The starting design was a 73-residue helical minibinder set against a fibronectin type-III domain-containing protein from Aculeata, of which the sequence here may be a single domain.

Target sequence: MGGGGSVQMPTGKPIITSAHNTSATSIYLAWKAPSPDTIHGEFLGYRIGYKPRDKPHMEEKEVYIRNPAIDNHTIRNLQTYTQYLVSLQVFNPEGHGPATTISVMTDEGEVVPFNHPIPGIRPLT

Starting binder: MSEKEEEKKEIKLVVKIGKRLMKSKRGKDDVEQFEKQAEENEDNLIMQRILLQNLRLIVRQFKRFIRRAALAS

The two are predicted to dock like this:
């Protein structure tokens, strides 16, 4: 009756402690691990998922952090002035735990082209 | 008033301002998403502060855009 057959997906969520843009194309995320009792297996690390909120059918891009000691990350190469839905979850060999999700805006770009629509402005239709 | 209640009131104020400033469906939806997440996390002060920071960014950046457009004219 060893514990090997009782491994399950994690049940705890990471606790986001910071989430903000660090440039027009990057977002900083910081967190704390959930209680060790909620990992329910070998703590392998974190999965970060992200996508623009205005494209809900788009699949999330993923970042895997295969070091459970890491508690922050900067997501790069993002669109300017865009709301991103960011998800964070722990994982063990059985899979992912529940996600903590937050929206974060990137800052505006350095240049606003004449022919580029400005987000949030009512279109002339 | 507690810190949680103060943040909740401030979020409601910034949401009201944002909805009035944003004329497009996309802009209004952006503000509404932050409002929804704030409601889902109303007992989490750290989360409330993060969401408020992002709401203020949306409003500030829109005001900056309007000011730049006025100066260029």
């Amino acid at each position: 009756m060893g514990g090997g057959g009782s491994v399950q997906m994690p049940t705890g969520k990471p606790i986001i402690t910071s989430a903000h843009n660090t440039s027009a194309t990057s977002i900083y995320l910081a967190w704390k691990a959930p209680s060790p009792d909620t990992i329910h297996g070998e703590f392998l690390g974190y999965r970060i998922g992200y996508k623009p909120r205005d494209k809900p059918h788009m699949e999330e891009k993923e970042v895997y952090i295969r070091n459970p000691a890491i508690d922050n990350h900067t997501i790069r190469n993002l669109q300017t002035y865009t709301q991103y839905l960011v998800s964070l979850q722990v994982f063990n060999p059985e899979g992912h735990g529940p996600a903590t999700t937050i929206s974060v805006m990137t800052d505006e770009g350095e240049v606003v082209p004449f022919n580029h629509p400005i987000p949030g402005i009512r279109p002339l239709t | 008033m507690s810190e949680k209640e103060e943040e909740k009131k401030e979020i409601k104020l910034v949401v009201k301002i944002g909805k009035r400033l944003m004329k497009s469906k996309r802009g209004k939806d952006d503000v509404e998403q932050f409002e929804k997440q704030a409601e889902e996390n109303e007992d989490n002060l750290i989360m409330q502060r993060i969401l408020l920071q992002n709401l203020r960014l949306i409003v500030r950046q829109f005001k900056r855009f309007i000011r730049r457009a006025a100066l260029a004219s």

All structures and outcomes here were model predictions, and experiments might show otherwise.

The binder laid its second and third helices across the target's strands. In the middle, binder Phe34, Gln37, Met47, Ile50, Leu51, Asn54, Leu57 and Ile58 covered the target strand running from Ile102 to Met105. Charged target loops flanked this patch: Arg53 and Asp54 paired with Asp30 and Arg26 of helix 2, while Glu108 paired with Arg64 and Arg68 of helix 3. This design was the first baseline, meaning the best so far, on which each step was built and against which it was judged.

The first step was Phe34Thr, in helix 2, where the phenylalanine had rested against target Gln83, Ser103 and Met105. The change seemed to hurt predicted binding and was dropped. The model could not place the variant with confidence, so there were no new contacts to read. Threonine was probably too small to cover the surface that the ring had buried.

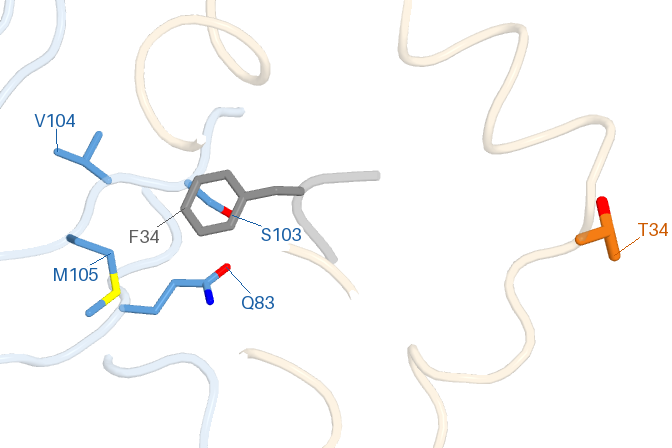
Phe34Thr laid onto the baseline pose, with the old side chain gray, the new one orange, and target Gln83, Ser103 and Met105 blue. Dashes in these pictures mark polar contacts in a single prediction; the description keeps to bonds found in a majority of the models.

Next came Ser24Met with Asn54Ile. Ser24, in a binder loop, had only grazed target Gly120 and Arg122, whereas Asn54 in helix 3 had touched target Val104 and hydrogen-bonded to the Met105 backbone. With both edits made, recognition of the target was predicted to deteriorate, and neither was kept. No reliable pose emerged. Isoleucine's side chain cannot form hydrogen bonds, a plausible cost, although the edits were not tested separately.

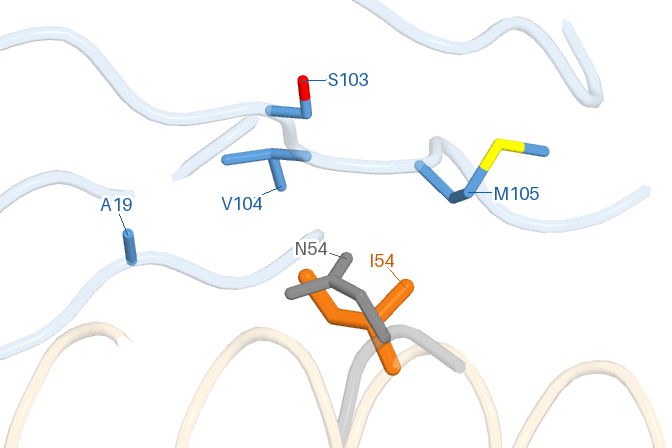
Asn54Ile laid onto the baseline pose, near target Ala19, Val104 and Met105.

Phe34Tyr and Arg68Val then altered the ring lying on target Gln83, Ser103 and Met105 and an arginine paired with target Glu108. The model classed this mutant as affinity-reducing, and it was set aside. Its placement was uncertain, so the added hydroxyl, the missing charge or both could have been responsible.

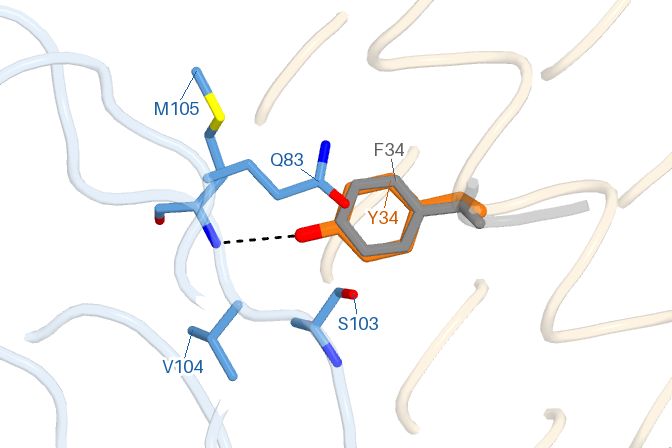
Phe34Tyr beside target Gln83, Ser103 and Met105.

Gln61Arg replaced a helix 3 glutamine that had lain against target Tyr81 and Glu108 and hydrogen-bonded to Asp107. According to the structural model, binding was about the same, so the baseline stood. Arg61 kept the packing and formed a salt bridge with Glu108, but binder Arg68 lost its own bridge to that residue. One arginine had apparently just taken over from another.

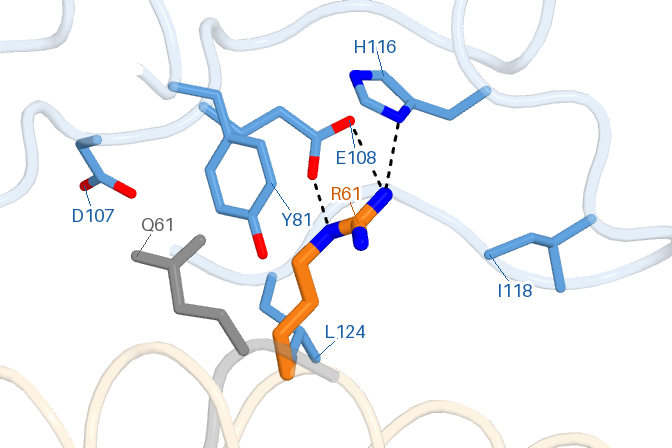
Gln61Arg with target Tyr81, Asp107 and Glu108.

At the other end of the interface, Arg26Met replaced the arginine that had leaned on target Asp54 and formed a salt bridge with it. In the prediction this edit appeared to hurt, and it was discarded. There was no dependable pose to inspect, but methionine offers length without charge, which suggested that the charge mattered.

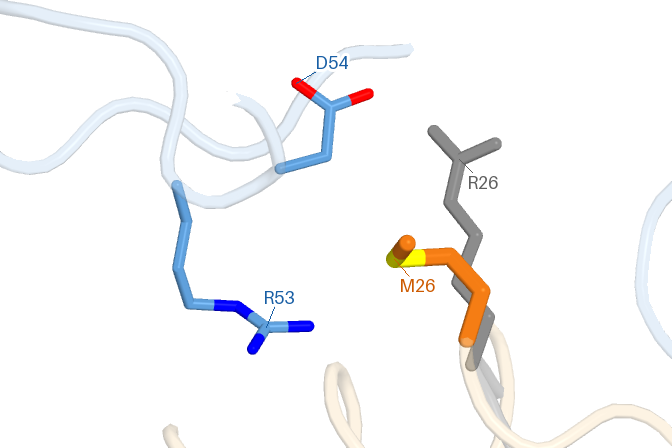
Arg26Met near target Arg53 and Asp54.

The following step paired Arg26His with Gln37Val. Besides the partner of target Asp54, this changed a helix 2 glutamine that had touched target Ile102 and hydrogen-bonded to the backbone and side chain of Ser103. Recognition was expected to deteriorate with these edits, and the baseline stayed. The variant's position was unresolved. Histidine is mostly uncharged and valine is short and nonpolar, so either could have removed a useful polar contact.

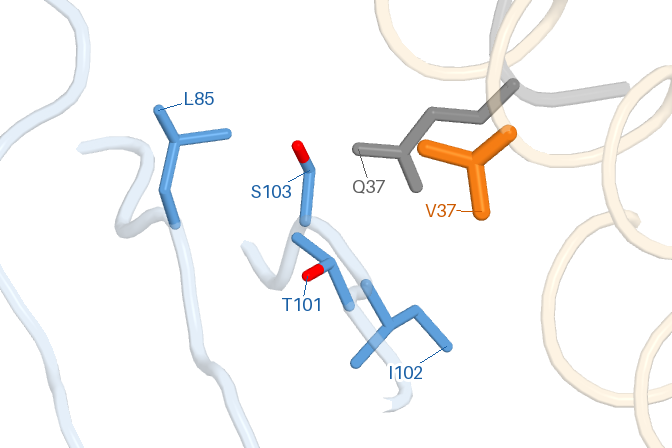
Gln37Val beside target Leu85, Ile102 and Ser103.

Gln33Tyr put a ring on helix 2 where glutamine had met target Arg53 and Gln83. The mutant was classed as affinity-neutral in the model and was not carried forward. Tyr33 touched target Arg53, Leu85 and Ser103, and binder Arg26 gained a hydrogen bond to the target's Tyr81 backbone while losing its packing on Asp54. Binder Gln37 lost its hold on target Ile102 and the Ser103 backbone. Gains and losses may have cancelled.

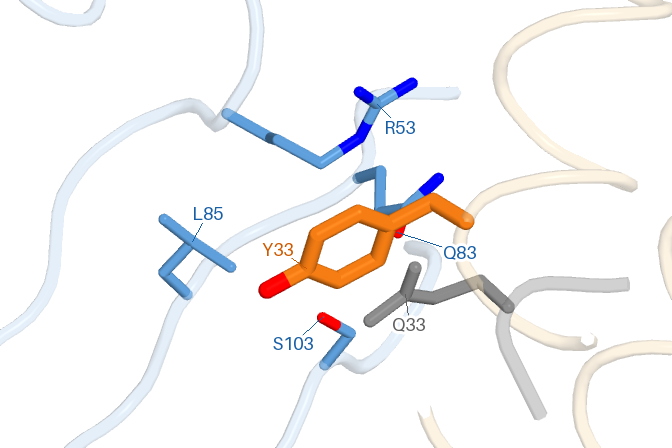
Gln33Tyr among target Arg53, Gln83, Leu85 and Ser103.

Asn54Trp changed, on its own, the asparagine that had sat against target Val104 and bonded to the Met105 backbone. The structural model indicated decreased binding, so asparagine stayed. No trustworthy pose was found. Like isoleucine before it, tryptophan probably could not reproduce the small amide's bond to the strand, and its bulk may have added crowding.

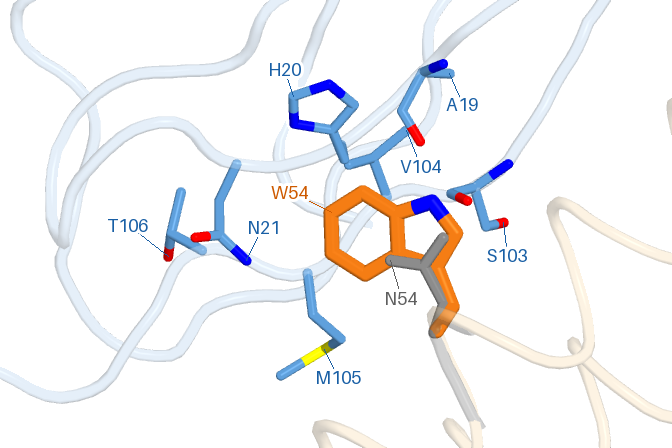
Asn54Trp laid onto the baseline pose, near target Ala19, Asn21, Val104 and Met105.

Phe34His and Leu57Asp came together, changing residues that had reached target Met105 from helices 2 and 3 respectively. The pair seemed to harm computed binding and was dropped. The model did not settle on a pose. Both edits made a greasy contact more polar, and burying an aspartate is generally costly, but their shares of the loss were unknown.

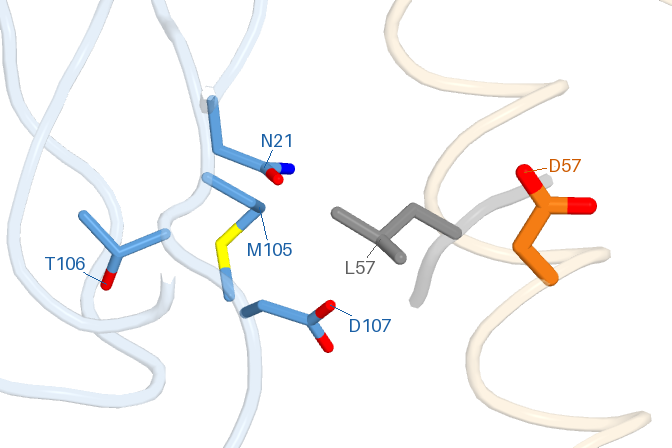
Leu57Asp laid onto the baseline pose, near target Asn21, Met105 and Asp107.

Met47Gln altered a helix 3 residue that had rested on target Ile102. Once this edit was made, predicted recognition deteriorated, and methionine was retained. The variant could not be placed reliably. Since the two side chains are similar in size, the likely trouble was a polar amide facing a hydrophobic surface.

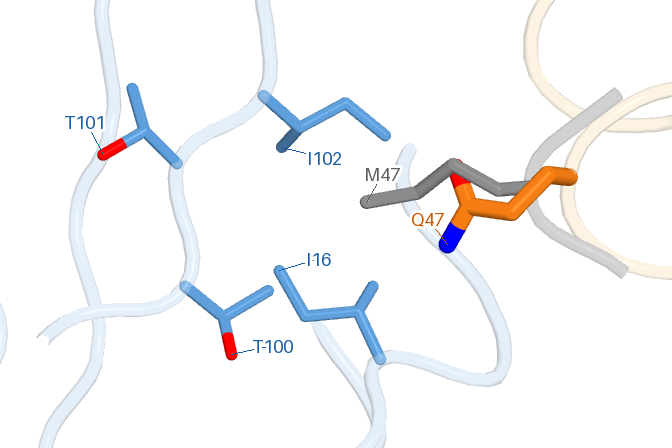
Met47Gln beside target Ile16, Thr100 and Ile102.

Phe65Arg, farther along helix 3, replaced a ring that had contacted Ile121 near the end of the target chain. The model classed the mutant as strongly affinity-enhancing, and it became the baseline. The pose shifted, and Arg65 lay against target Tyr81. Binder Arg26 and Gln61 gained hydrogen bonds to the backbones of target Tyr81 and Thr106 respectively, while binder Phe34 slipped off Met105. The benefit may have come from this resettling as much as from the arginine's own contact.

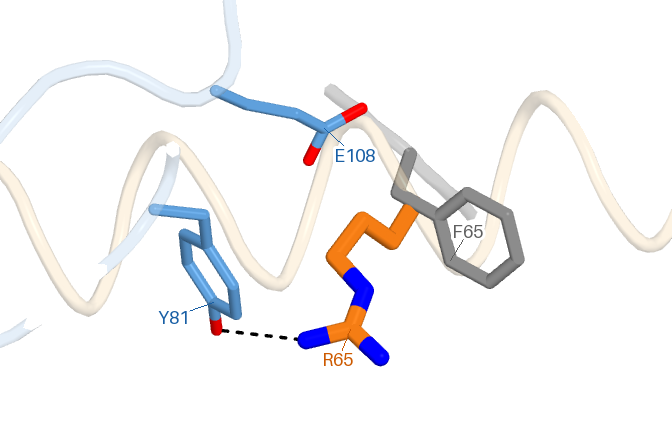
Phe65Arg near target Tyr81 and Glu108, with the earlier binder laid onto the variant's pose.

Gln33Trp followed, at a glutamine that by then touched target Arg53, Gln83 and Leu85. According to the model, binding decreased sharply, and the edit was rejected. Trp33 kept Arg53 and Leu85 and hydrogen-bonded to target Ser103, and binder Ala72 reached target Phe114. However, binder Asp30 lost a backbone hydrogen bond with Gln83, and binder Gln37 lost Ile102 and the Ser103 backbone. The large ring probably disturbed its neighbours, though tyrosine had cost Gln37 the same contacts on the earlier baseline without penalty, so those losses alone did not explain the drop.

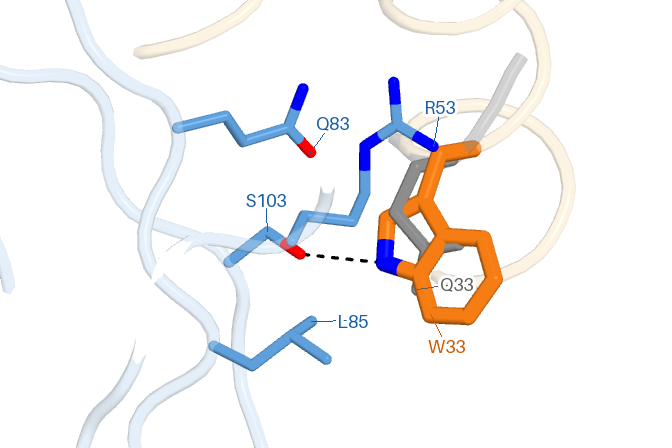
Gln33Trp among target Arg53, Gln83, Leu85 and Ser103.

Ile58Leu moved the branch point of a helix 3 side chain that had lain on target Met105. The change seemed to help predicted binding greatly and joined the baseline. Leu58 kept Met105 and also reached target Tyr81, through packing and a backbone hydrogen bond. Binder Phe34 regained Met105 and Leu57 met target Asp107. Against this, binder Gln61 lost its bond to target Thr106, Arg64 lost a salt bridge with Asp107, and Arg26 came near the like charge of target Arg53. A better fit around Met105 plausibly outweighed those costs.

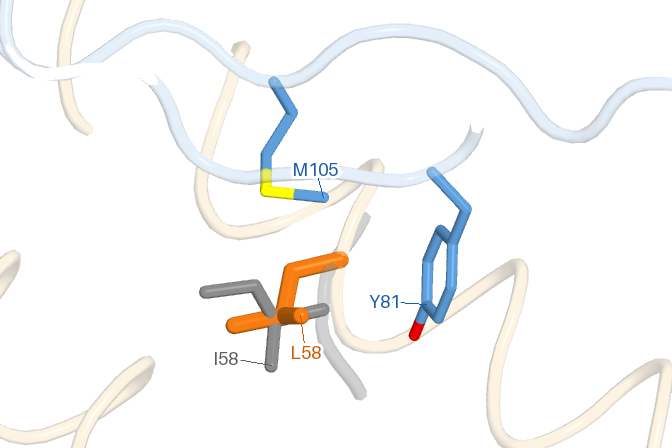
Ile58Leu with target Tyr81 and Met105.

Gln33Glu introduced a negative charge where glutamine had contacted target Arg53, Gln83 and Leu85. With this edit, recognition was predicted to continue much as before, and the baseline was unchanged. Glu33 touched the same residues and made no salt bridge with Arg53, so it probably served as little more than a side chain of the same shape.

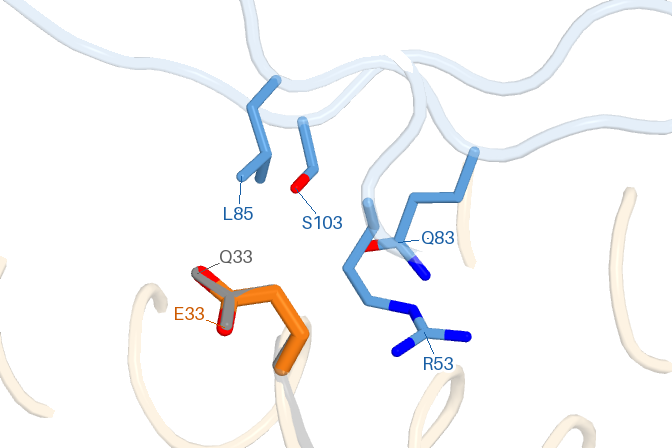
Gln33Glu among target Arg53, Gln83, Leu85 and Ser103.

Gln61Ile and Phe62Gln changed neighbours in helix 3. Gln61 had touched target Tyr81 and hydrogen-bonded to Asp107, while Phe62 had rested on target Gly120 and Ile121. The computed classification was affinity-enhancing, and both edits entered the baseline. Ile61 fitted against Tyr81, Asp107 and Glu108, whereas Gln62 only brushed Tyr81. Binder Ile50 gained target Ile16 and Thr17, and Gln53 gained target His20, although Met47 left Ile16 and Leu58 left Tyr81. The helix may have settled more favorably along its length, but neither edit could be credited alone.

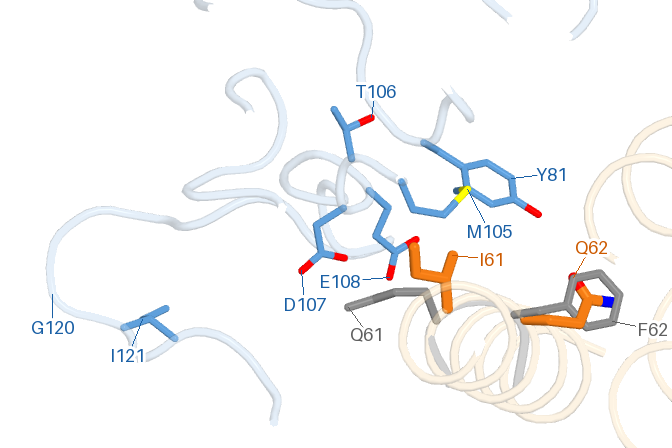
Gln61Ile and Phe62Gln with target Tyr81, Asp107, Glu108, Gly120 and Ile121.

Asp29Glu was combined with Phe34Tyr in helix 2. Asp29 had scarcely reached target Arg53, and Phe34 had covered target Gln83, Ser103 and Met105. The structural model left binding essentially unaffected, so neither edit was adopted. Glu29 formed a salt bridge with Arg53, and binder Asp30 came against Gln83. Tyr34 gave up packing on Met105 but hydrogen-bonded to the Ser103 and Met105 backbone. The new polar contacts may only have repaid the cost of shedding water.

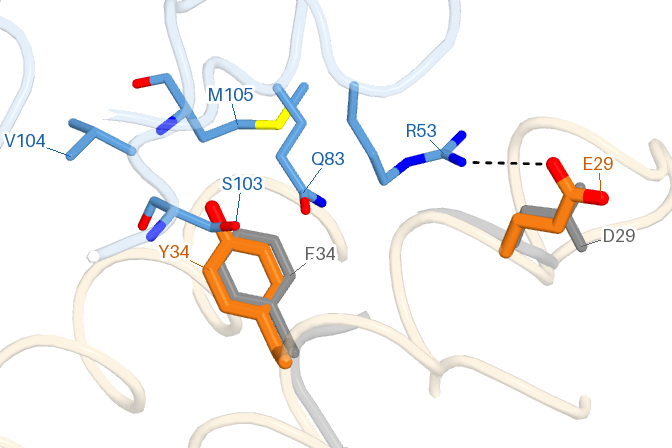
Asp29Glu and Phe34Tyr with target Arg53, Gln83, Ser103 and Met105.

The best design of the series carried Ile58Leu, Gln61Ile, Phe62Gln and Phe65Arg. It ranked far above the start, and its interface was predicted with confidence.

Final binder: MSEKEEEKKEIKLVVKIGKRLMKSKRGKDDVEQFEKQAEENEDNLIMQRILLQNLRLLVRIQKRRIRRAALAS

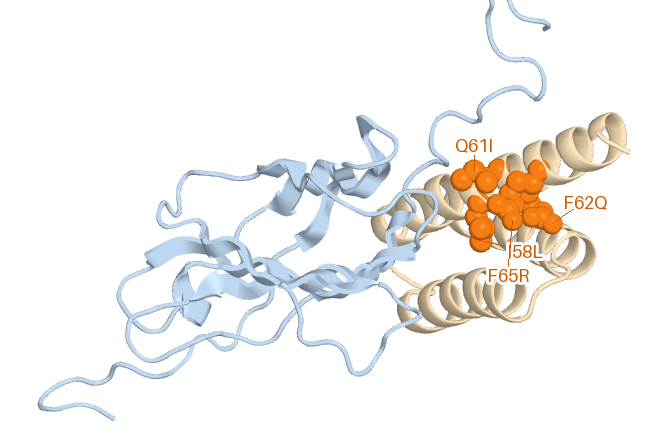
The whole final complex, with the target pale blue, the binder pale orange, and side chains that differ from the start as orange spheres.

For this target, the predictions favored a hydrophobic centre, with binder Met47, Ile50 and Leu51 over target Ile102, and Phe34, Leu57 and Leu58 around target Met105. Shape mattered, since leucine far outranked isoleucine at 58. Position 34 appeared to want a large aromatic ring, with tyrosine tolerated in one combination but not in another. Within this patch, the favored designs kept the amides Gln37 and Asn54, which hydrogen-bonded to the target's strand backbone.

At the edges, the favored designs had complementary charges: binder Arg26 and Asp30 facing target Asp54 and Arg53, and binder Arg64 and Arg68 facing the acidic loop of Asp107 and Glu108. Near target Tyr81, the predictions preferred arginine at 65, and isoleucine at 61 together with glutamine at 62. Extra charge at 29, 33 or 61 brought no evident gain in the variants tried. The things to avoid were tryptophan at 33, loss of the charge at 26, bulky or nonpolar replacements for the central amides, and small or polar residues in place of the hydrophobic ones over target Ile102 and Met105.